A phenylalanine on a loop, flanked by a histidine and a leucine close by in the sequence, marked this site on a PgdA/CDA1-family peptidoglycan/xylan/chitin deacetylase from the Terrabacteria group.

The target sequence, possibly a single domain: MKRLVLTFDDGPDPIYTRKILDILKDENIKASFFVVAKNALQYPELIERMKNEGHCIALHSLEHRHAFLCGYGYTKYDFSKSLELLHNMDCNIRYYRPPWGVRNIFTKIFVKKHNLQMVLWDVMVGDWKAGNTPEILANKIEKKIFDGAIICLHDGCEKYGGVKGSPFNTIDALKIAIPKLKEEGYNFVTVEEFLNHA

The starting 90-residue minibinder: SKRKRRLKRLKRETLKRLKKDQKELREMMQNQLKYLEENPDVPDEIVEEMIKAQEEILEKAKKQGGKITPEQFKKYRDKQQEISKKLPKQ

The predicted pose of the binder on its target:
């Protein structure tokens, strides 16, 4: 059976993340959320729901600062404070995705120090951009996906440069794409399931 | 190229105009200039905004004996963070 790793960056968001969780529950599938730690602190009920519904929770930095705006001291603080906040919410964090996919020279040091694994992506469909409709995004997802692909979507991008309202297009695209991908034989697995079972 | 020469000049100015006890700001500025060198596809208008902000804080440092107050540093960092939202994702 083919495997697909569905991931979401930048959340949780009180509107978009909840709607995405509703879709995942309705479709009985699991995903992985690379959360900004300060957003997680603000919406602990969404973090609890992610845990209770079997999703992977992973780190997307403390406050989504671009790595080039981070020296050694802040980079150290970013990781340590993020993990402290998420640990206090009873999250076992093992995976990290850097904002914009950008690392500085200190990033690997702290990823290793905290026993994290950096997880990038195979597929990006530009769901934060203007001009996408749900049908366009669904088609891009369907055409670009392959067995074992990690797809990066966004549930909270408005704070970090995404077009306002763009996650509604992502949400509606998933309603179109998920049933088709299931019919094509894709099993939706978390980052944890994928990386620990090859 | 014009961008490469400008970035090289700014790398030298950060070391010249900022005292070593401004380590976090120096690191931040050097990291950003390295990023711009490595990412020529960043639109020129975004590069200009970032560079202008660097030039402004370096001019303040020059007037203040190579030092920047915590408030000035926070203001610079916040400005650069807002600009970075315009960067394309890879």
């Amino acid at each position: 059976m083919k495997r697909l790793v569905l991931t979401f960056d930048d959340g949780p968001d009180p509107i978009y993340t909840r709607k995405i969780l509703d879709i995942l529950k309705d479709e009985n599938i699991k995903a992985s959320f690379f959360v900004v730690a300060k957003n997680a602190l603000q919406y602990p009920e969404l973090i609890e729901r992610m845990k209770n519904e079997g999703h992977c929770i992973a780190l997307h930095s403390l406050e989504h600062r671009h790595a080039f705006l981070c020296g050694y001291g802040y980079t150290k603080y970013d990781f340590s404070k993020s993990l402290e906040l998420l640990h206090n919410m009873d999250c076992n964090i093992r995976y990290y995705r850097p904002p914009w996919g950008v690392r500085n020279i200190f990033t690997k040091i702290f990823v290793k120090k905290h026993n994290l694994q950096m997880v990038l992506w195979d597929v990006m469909v530009g769901d934060w951009k203007a001009g996408n409709t749900p049908e366009i995004l669904a088609n891009k997802i369907e055409k670009k996906i392959f067995d074992g692909a990690i797809i990066c979507l966004h549930d909270g991008c408005e704070k970090y440069g995404g077009v306002k309202g763009s996650p509604f297009n992502t949400i509606d695209a998933l309603k179109i794409a998920i049933p088709k991908l299931k019919e094509e034989g894709y099993n939706f697995v978390t980052v944890e399931e994928f990386l620990n079972h090859a | 190229s014009k961008r490469k020469r400008r970035l090289k000049r700014l790398k030298r100015e950060t070391l010249k105009r900022l005292k070593k006890d401004q380590k976090e700001l120096r690191e931040m500025m050097q990291n950003q200039l390295k990023y711009l060198e490595e990412n020529p596809d960043v639109p020129d208008e975004i590069v200009e905004e970032m560079i202008k902000a660097q030039e402004e804080i370096l001019e303040k440092a020059k007037k203040q004996g190579g030092k920047i107050t915590p408030e000035q540093f926070k203001k610079y960092r916040d400005k650069q963070q807002e600009i970075s939202k315009k960067l394309p994702k890879q």

Nothing was measured: all structures and binding outcomes here were computed.

That phenylalanine, the target's Phe68, lay among the binder's Asn31, Gln32 and Tyr35 from helix 2, Met50 from helix 3 and Leu87 from the tail. Helix 4 ran beside the same target loop, while the tail's Lys89 reached the target's Trp100, Trp128 and His154. Each trial mutated the best binder so far, the current lead, and was judged against it.

## Trial 1: positions 35 and 81

The pair p.Tyr35Gln and p.Gln81Ala was predicted to be harmful. Tyr35 had rested against the target's His66, Phe68 and Val102, while Gln81 on helix 4 had hydrogen-bonded to the target backbone at His64 and His66. The variant could not be placed reliably. Losing either the ring or the bonding amide could have been responsible.

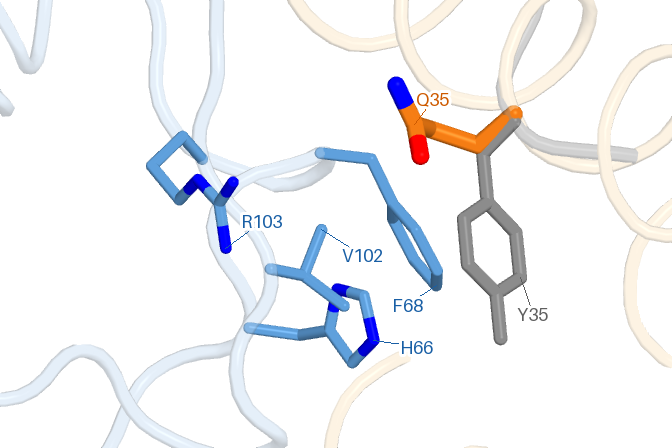
The p.Tyr35Gln variant laid onto the earlier pose, with the old side chain gray, the new one orange, and target residues including His66, Phe68 and Val102 blue. Dashes in these pictures mark polar contacts in a single prediction; the text counts only contacts that most of the models share.

## Trial 2: positions 81 and 87

Combining p.Gln81Arg with p.Leu87Lys was computed to be unfavorable. Gln81 had supplied hydrogen bonds, and Leu87 had covered the target's His66 and Phe68. No dependable complex emerged. Plausibly, long cationic side chains suited neither the backbone near the target's Arg65 nor the nonpolar face of its Phe68.

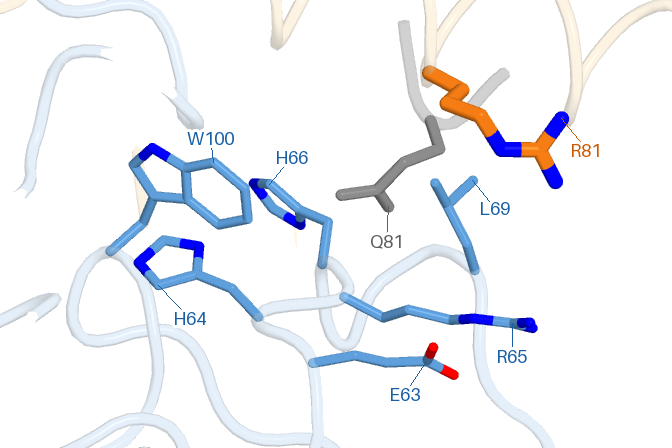
The p.Gln81Arg mutation beside the target's His64, Arg65 and His66.

## Trial 3: positions 24 and 85

Together, p.Glu24Asp and p.Lys85Phe were predicted to be harmless but no improvement, so the current lead stayed. Glu24 on helix 2 had only grazed the target, and aspartate made no lasting contact. On helix 4, Phe85 lost lysine's hydrogen bond to the target's Lys159 backbone, kept its Tyr160 and reached its Trp100. The tail also gained and lost contacts, so these exchanges may have cancelled out.

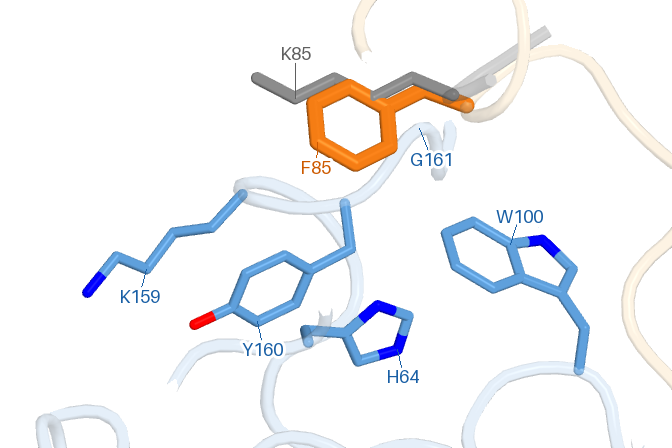
The p.Lys85Phe mutation with the target's Trp100, Lys159 and Tyr160.

## Trial 4: positions 24 and 27

On helix 2, p.Glu24Met with p.Glu27Arg was computed to be unfavorable. Glu27 had touched the target's Gly71 and hydrogen-bonded to its Tyr72 backbone, whereas the variant's placement was uncertain. A carboxylate can accept a bond from a backbone NH and arginine cannot, which offered one possible explanation.

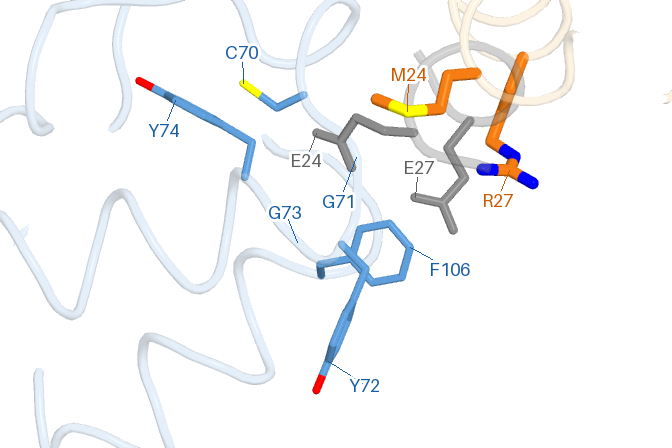
The p.Glu27Arg and p.Glu24Met mutations near the target's Gly71, Tyr72 and Tyr74.

## Trial 5: positions 31, 35 and 89

The trio p.Asn31Trp, p.Tyr35Met and p.Lys89Met was predicted to be helpful and became the current lead. Trp31 kept asparagine's contacts with the target's Phe68 and Cys70 and spread to its Ala67, Gly71, Asn104 and Phe106. Of tyrosine's target partners, Met35 retained only Phe68. Met89 gave up a salt bridge to the target's Asp10 and a hydrogen bond to its His154, settling against its Trp100, Trp121 and Met124. Added nonpolar burial may have outweighed the losses, though no single mutation could be credited.

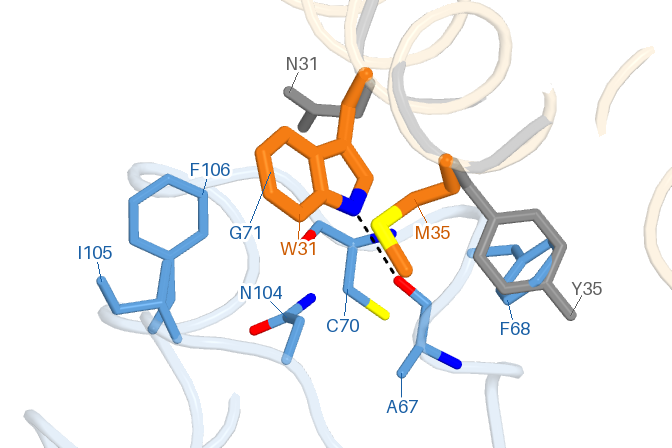
The p.Asn31Trp and p.Tyr35Met mutations near the target's Phe68, Cys70 and Phe106, with the old binder laid onto the new pose.

## Trial 6: positions 31 and 89

The reversion p.Trp31Asn, made with p.Met89Tyr, was computed to be favorable, and both were carried forward. Asn31 hydrogen-bonded to the target backbone at Ala67, Phe68 and Cys70, suggesting that tryptophan's bulk was dispensable. Tyr89 lay against the target's Trp100, Met124 and Trp128 and recovered the bond to its His154. A phenol offers both a ring and a polar tip, which probably suited this aromatic pocket.

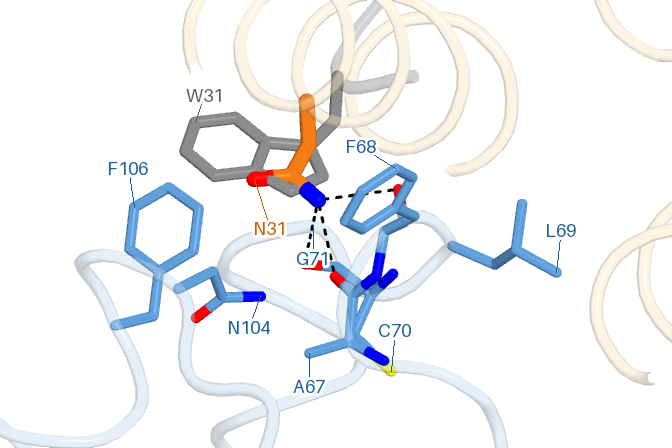
The p.Trp31Asn mutation beside the target's Ala67, Phe68 and Cys70.

## Trial 7: positions 27 and 80

Pairing p.Glu27Asp with p.Gln80Leu was predicted to be very harmful. Glu27 had bonded to the backbone of the target's Gly73, and Gln80 on helix 4 had leaned on its Leu69. The variant had no trustworthy binding mode, and the old contacts did not explain so large a loss from such modest changes.

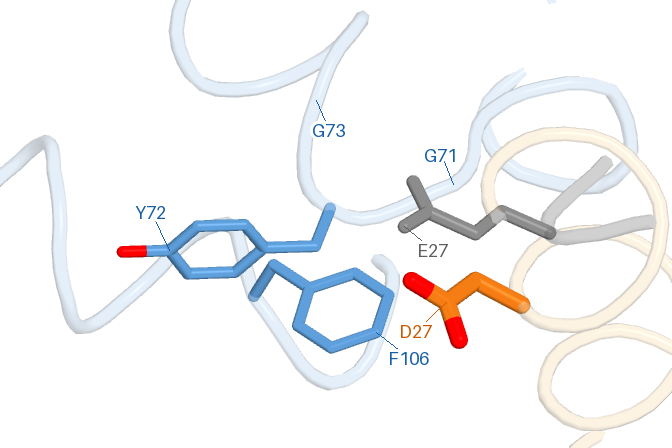
The p.Glu27Asp mutation near the target's Gly71, Tyr72 and Gly73.

## Trial 8: positions 32 and 45

The mutations p.Gln32Phe and p.Glu45Asp were computed to be strongly unfavorable. Gln32 had touched the target's Leu69 and shared a main-chain hydrogen bond with its Phe68. The binder now sat differently, with Phe32 against the target's Ile105 and Phe106. Position 45 on helix 3 made no lasting contact either way, so the new ring was the likelier, though unproven, cause.

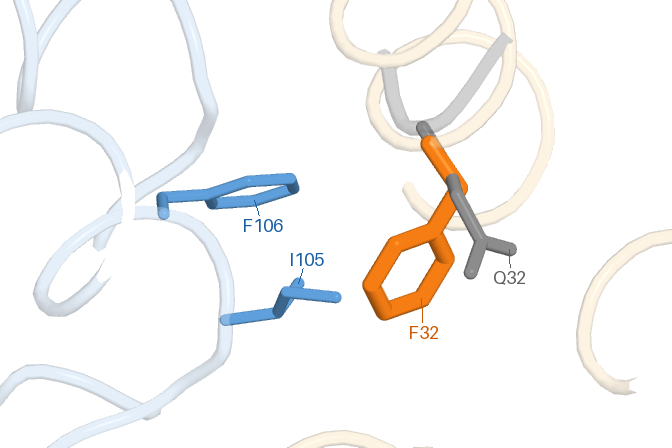
The p.Gln32Phe mutation with the target's Ile105 and Phe106, the old binder laid onto the new pose.

## Trial 9: positions 11 and 73

Introducing p.Lys11Val on helix 1 and p.Phe73Tyr on helix 4 was predicted to be helpful, and both entered the current lead. Neither original residue had engaged the target steadily, nor did Val11. Tyr73 just brushed the target's Arg65, which the binder's Arg77 also touched again. These small shifts left the gain largely unexplained.

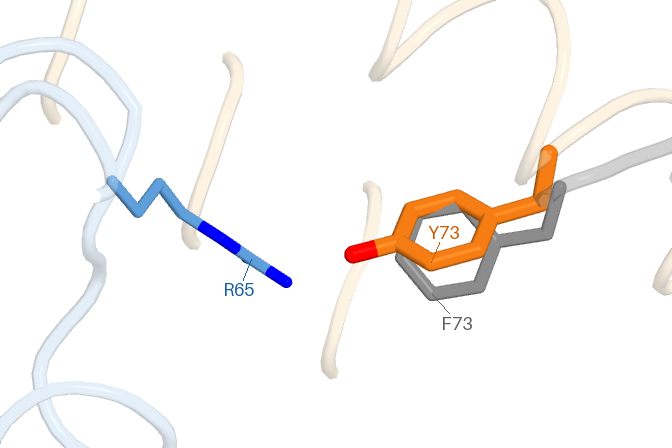
The p.Phe73Tyr mutation near the target's Arg65.

## Trial 10: positions 39 and 73

With p.Asn39Asp and p.Tyr73Arg, the change was computed to be highly unfavorable. Asn39, in the loop after helix 2, had contacted the target's Phe68. The new interface could not be defined, but a charge beside that ring, or another cation near the target's Arg65, could have been costly.

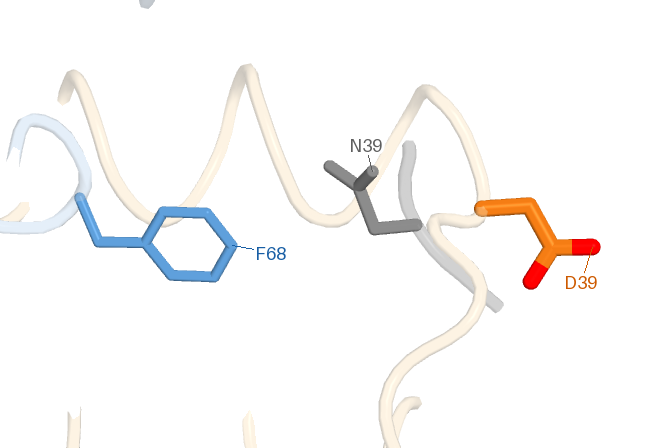
The p.Asn39Asp variant laid onto the earlier pose, beside the target's Phe68.

## Trial 11: positions 35 and 89

The combination of p.Met35Gly and p.Tyr89Lys was predicted to be severely harmful. Met35 had met the target's Phe68 and Asn104, and Tyr89 had occupied the tryptophan pocket; no convincing arrangement replaced these contacts. Glycine removes side-chain packing and tends to weaken helices, while lysine, although accommodated at the start, lacks tyrosine's flat surface. Either could have contributed.

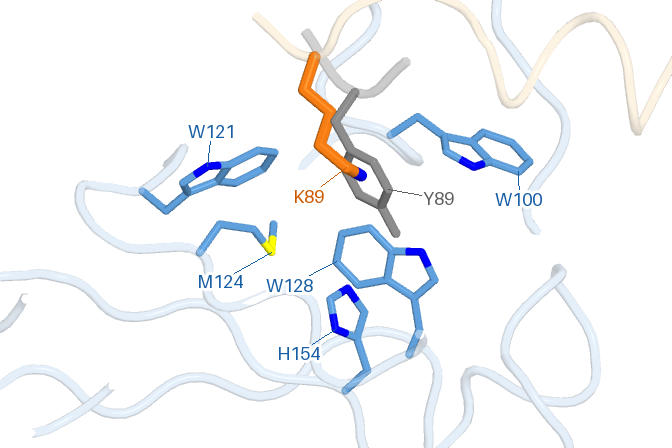
The p.Tyr89Lys mutation among the target's Trp100, Trp121, Trp128 and His154.

## Trial 12: positions 77, 84 and 89

Made together, p.Arg77Asp, p.Ser84His and p.Tyr89Val were computed to be very unfavorable. On helix 4, Arg77 had lain against the target's like-charged Arg65, and Ser84 against its His66. Reversing the charge might have eased repulsion, yet the variant found no reliable seat. Histidine may have crowded position 84, or valine may have been too short for the pocket.

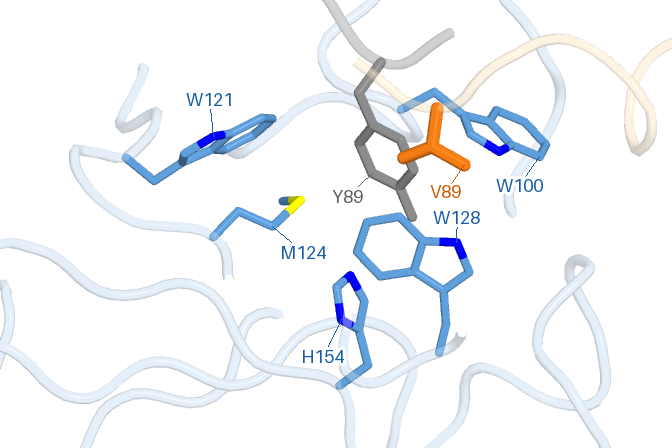
The p.Tyr89Val mutation with the target's Trp100, Met124, Trp128 and His154.

## Trial 13: positions 24, 31 and 81

The set p.Glu24Ala, p.Asn31Ser and p.Gln81Phe was predicted to be highly harmful. In the current lead, Glu24 formed a salt bridge with the target's Arg65, while Asn31 and Gln81 bonded to the backbone of the same loop. The variant's contacts were unresolved. Alanine and phenylalanine side chains cannot hydrogen-bond, and serine has less reach, so polar anchoring probably suffered.

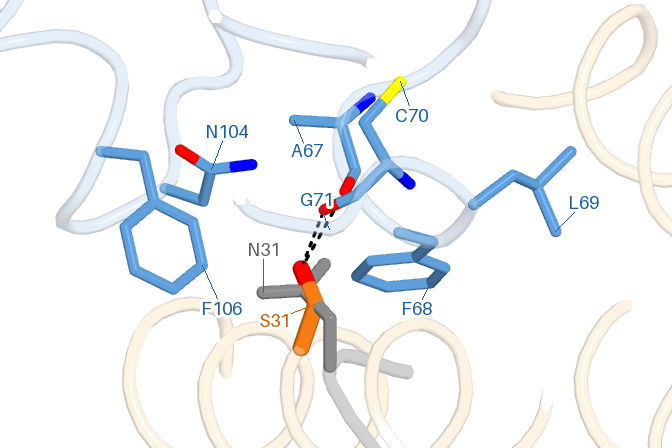
The p.Asn31Ser mutation beside the target's Ala67, Phe68 and Cys70.

## Trial 14: positions 35 and 77

Joining p.Met35Phe to p.Arg77Ser was computed to be strongly unfavorable. Met35 had contacted the target's Phe68 and Asn104, and Arg77 its Arg65, but the variant's position remained doubtful. Tyrosine had fitted at 35 originally, so ring size alone seemed a poor explanation; the absent hydroxyl or the loss of Arg77 may have mattered.

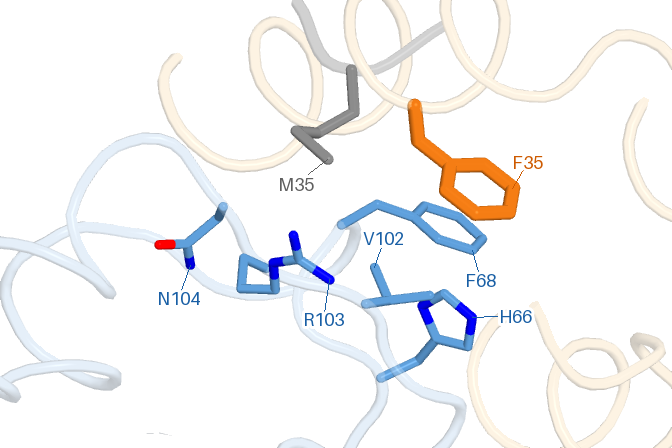
The p.Met35Phe mutation near the target's His66, Phe68 and Asn104.

## Trial 15: positions 77, 80 and 84

Along helix 4, p.Arg77Tyr, p.Gln80Trp and p.Ser84Trp were predicted to be very harmful. The original residues had met the target's Arg65, Leu69 and His66, respectively. No credible complex was obtained, perhaps because large rings on successive turns held the helix away from the loop.

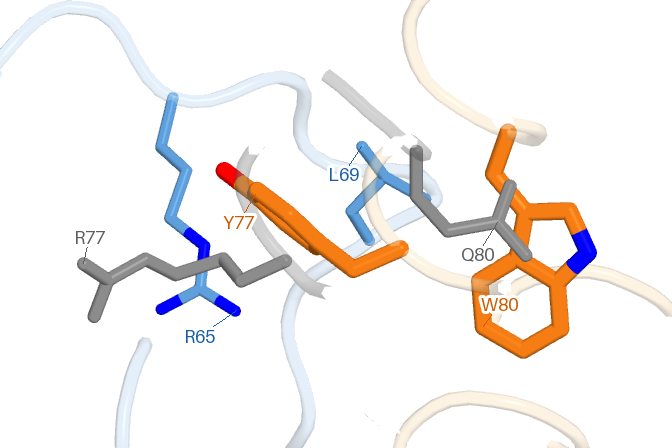
The p.Arg77Tyr and p.Gln80Trp mutations with the target's Arg65 and Leu69.

## Trial 16: positions 31, 77 and 84

A variant carrying p.Asn31Asp, p.Arg77Glu and p.Ser84Ala was computed to be highly unfavorable. Its placement was too uncertain to read. Aspartate lacks the amide donor that Asn31 could offer the target backbone, and alanine removed a hydroxyl beside the target's His66. Once again, an acid facing the target's Arg65 did not rescue a combination.

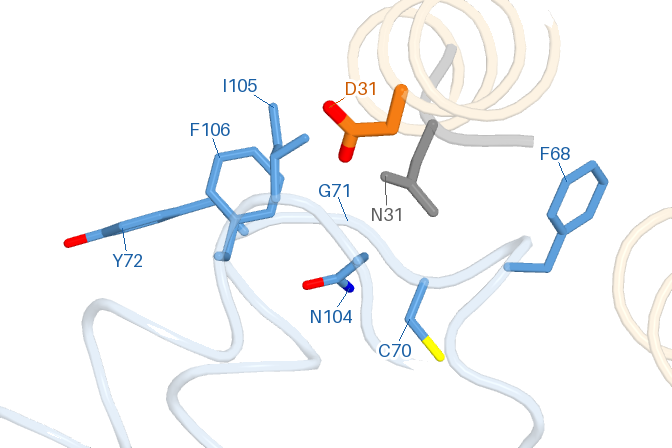
The p.Asn31Asp mutation near the target's Phe68, Cys70 and Asn104.

## Trial 17: positions 27 and 35

The pair p.Glu27Asp and p.Met35Tyr was predicted to be helpful and was kept. Tyr35 regained the target's His66 and Val102 alongside Phe68. Asp27 lost glutamate's bond to the target's Gly73 but held its Tyr72 backbone and nestled against its Gly71 and Phe106. The binder's Glu24 gained backbone bonds nearby, while Asn31 lost some. Since Asp27 had also appeared in trial 7, that setback probably reflected Leu80 or the surrounding sequence.

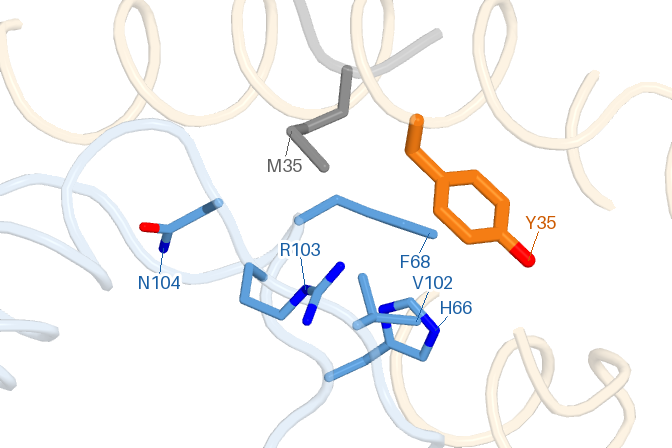
The p.Met35Tyr mutation with the target's His66, Phe68 and Val102.

## Trial 18: positions 73 and 80

Together, p.Tyr73Leu and p.Gln80Phe were computed to be favorable and joined the current lead. Position 73 had no persistent contact before or after. Gln80 had touched only the target's Leu69, whereas Phe80 reached its Phe68 too, plausibly extending the nonpolar cover over the loop. The binder's Lys34 also gained the target's Asn104, and Arg77 gained its Leu69.

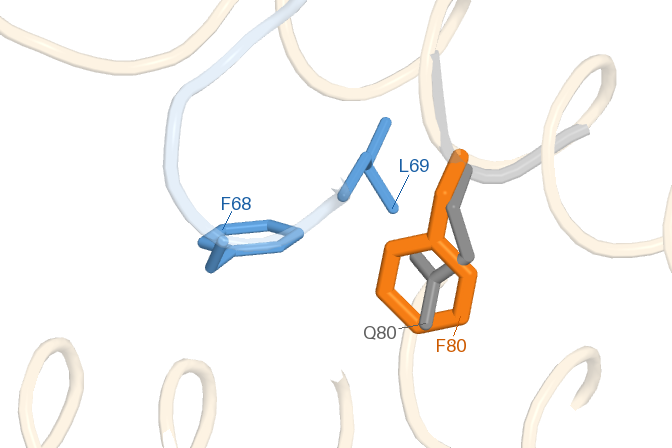
The p.Gln80Phe mutation beside the target's Phe68 and Leu69.

## The resulting design

The best design overall came from trial 18 and was predicted to be far better than the start. It carried p.Lys11Val, p.Glu27Asp, p.Phe73Leu, p.Gln80Phe and p.Lys89Tyr.

Its sequence: SKRKRRLKRLVRETLKRLKKDQKELRDMMQNQLKYLEENPDVPDEIVEEMIKAQEEILEKAKKQGGKITPEQLKKYRDKFQEISKKLPYQ

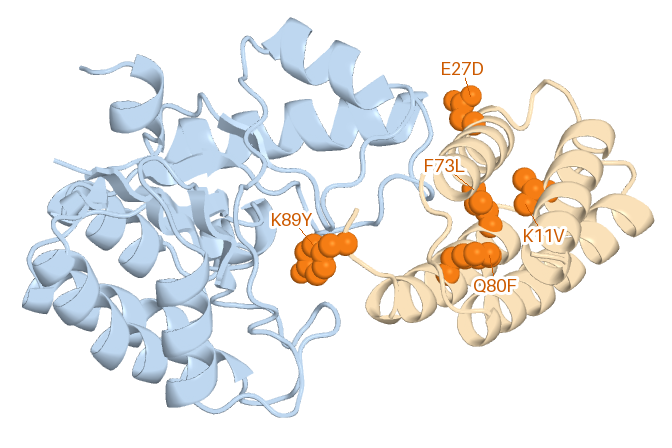
The whole final complex, with the target pale blue, the binder pale orange and side chains differing from the start as orange spheres.

## What the target wanted

The predictions favored a nonpolar cradle for the target's Phe68 and Leu69, built from the binder's Tyr35 and Phe80 with Met28, Met50 and Leu87. Around it, they favored polar groups matched to exposed target backbone: amides at binder positions 31 and 81 and acids at 24 and 27. In the tail, tyrosine at 89 suited the target's tryptophan pocket while bonding to its His154.

They disfavored combinations that stripped those polar anchors, introduced charges at binder positions 39 or 87, put glycine or glutamine at 35, or added bulk at 32 or 84. Every variant replacing the binder's Arg77 also fared badly, despite its like-charged neighbor. Because mutations always came in groups, these preferences remained inferences, but together they pointed to a binder that enclosed the loop's nonpolar side chains, hydrogen-bonded to its backbone and set a polar-tipped ring in the adjacent pocket.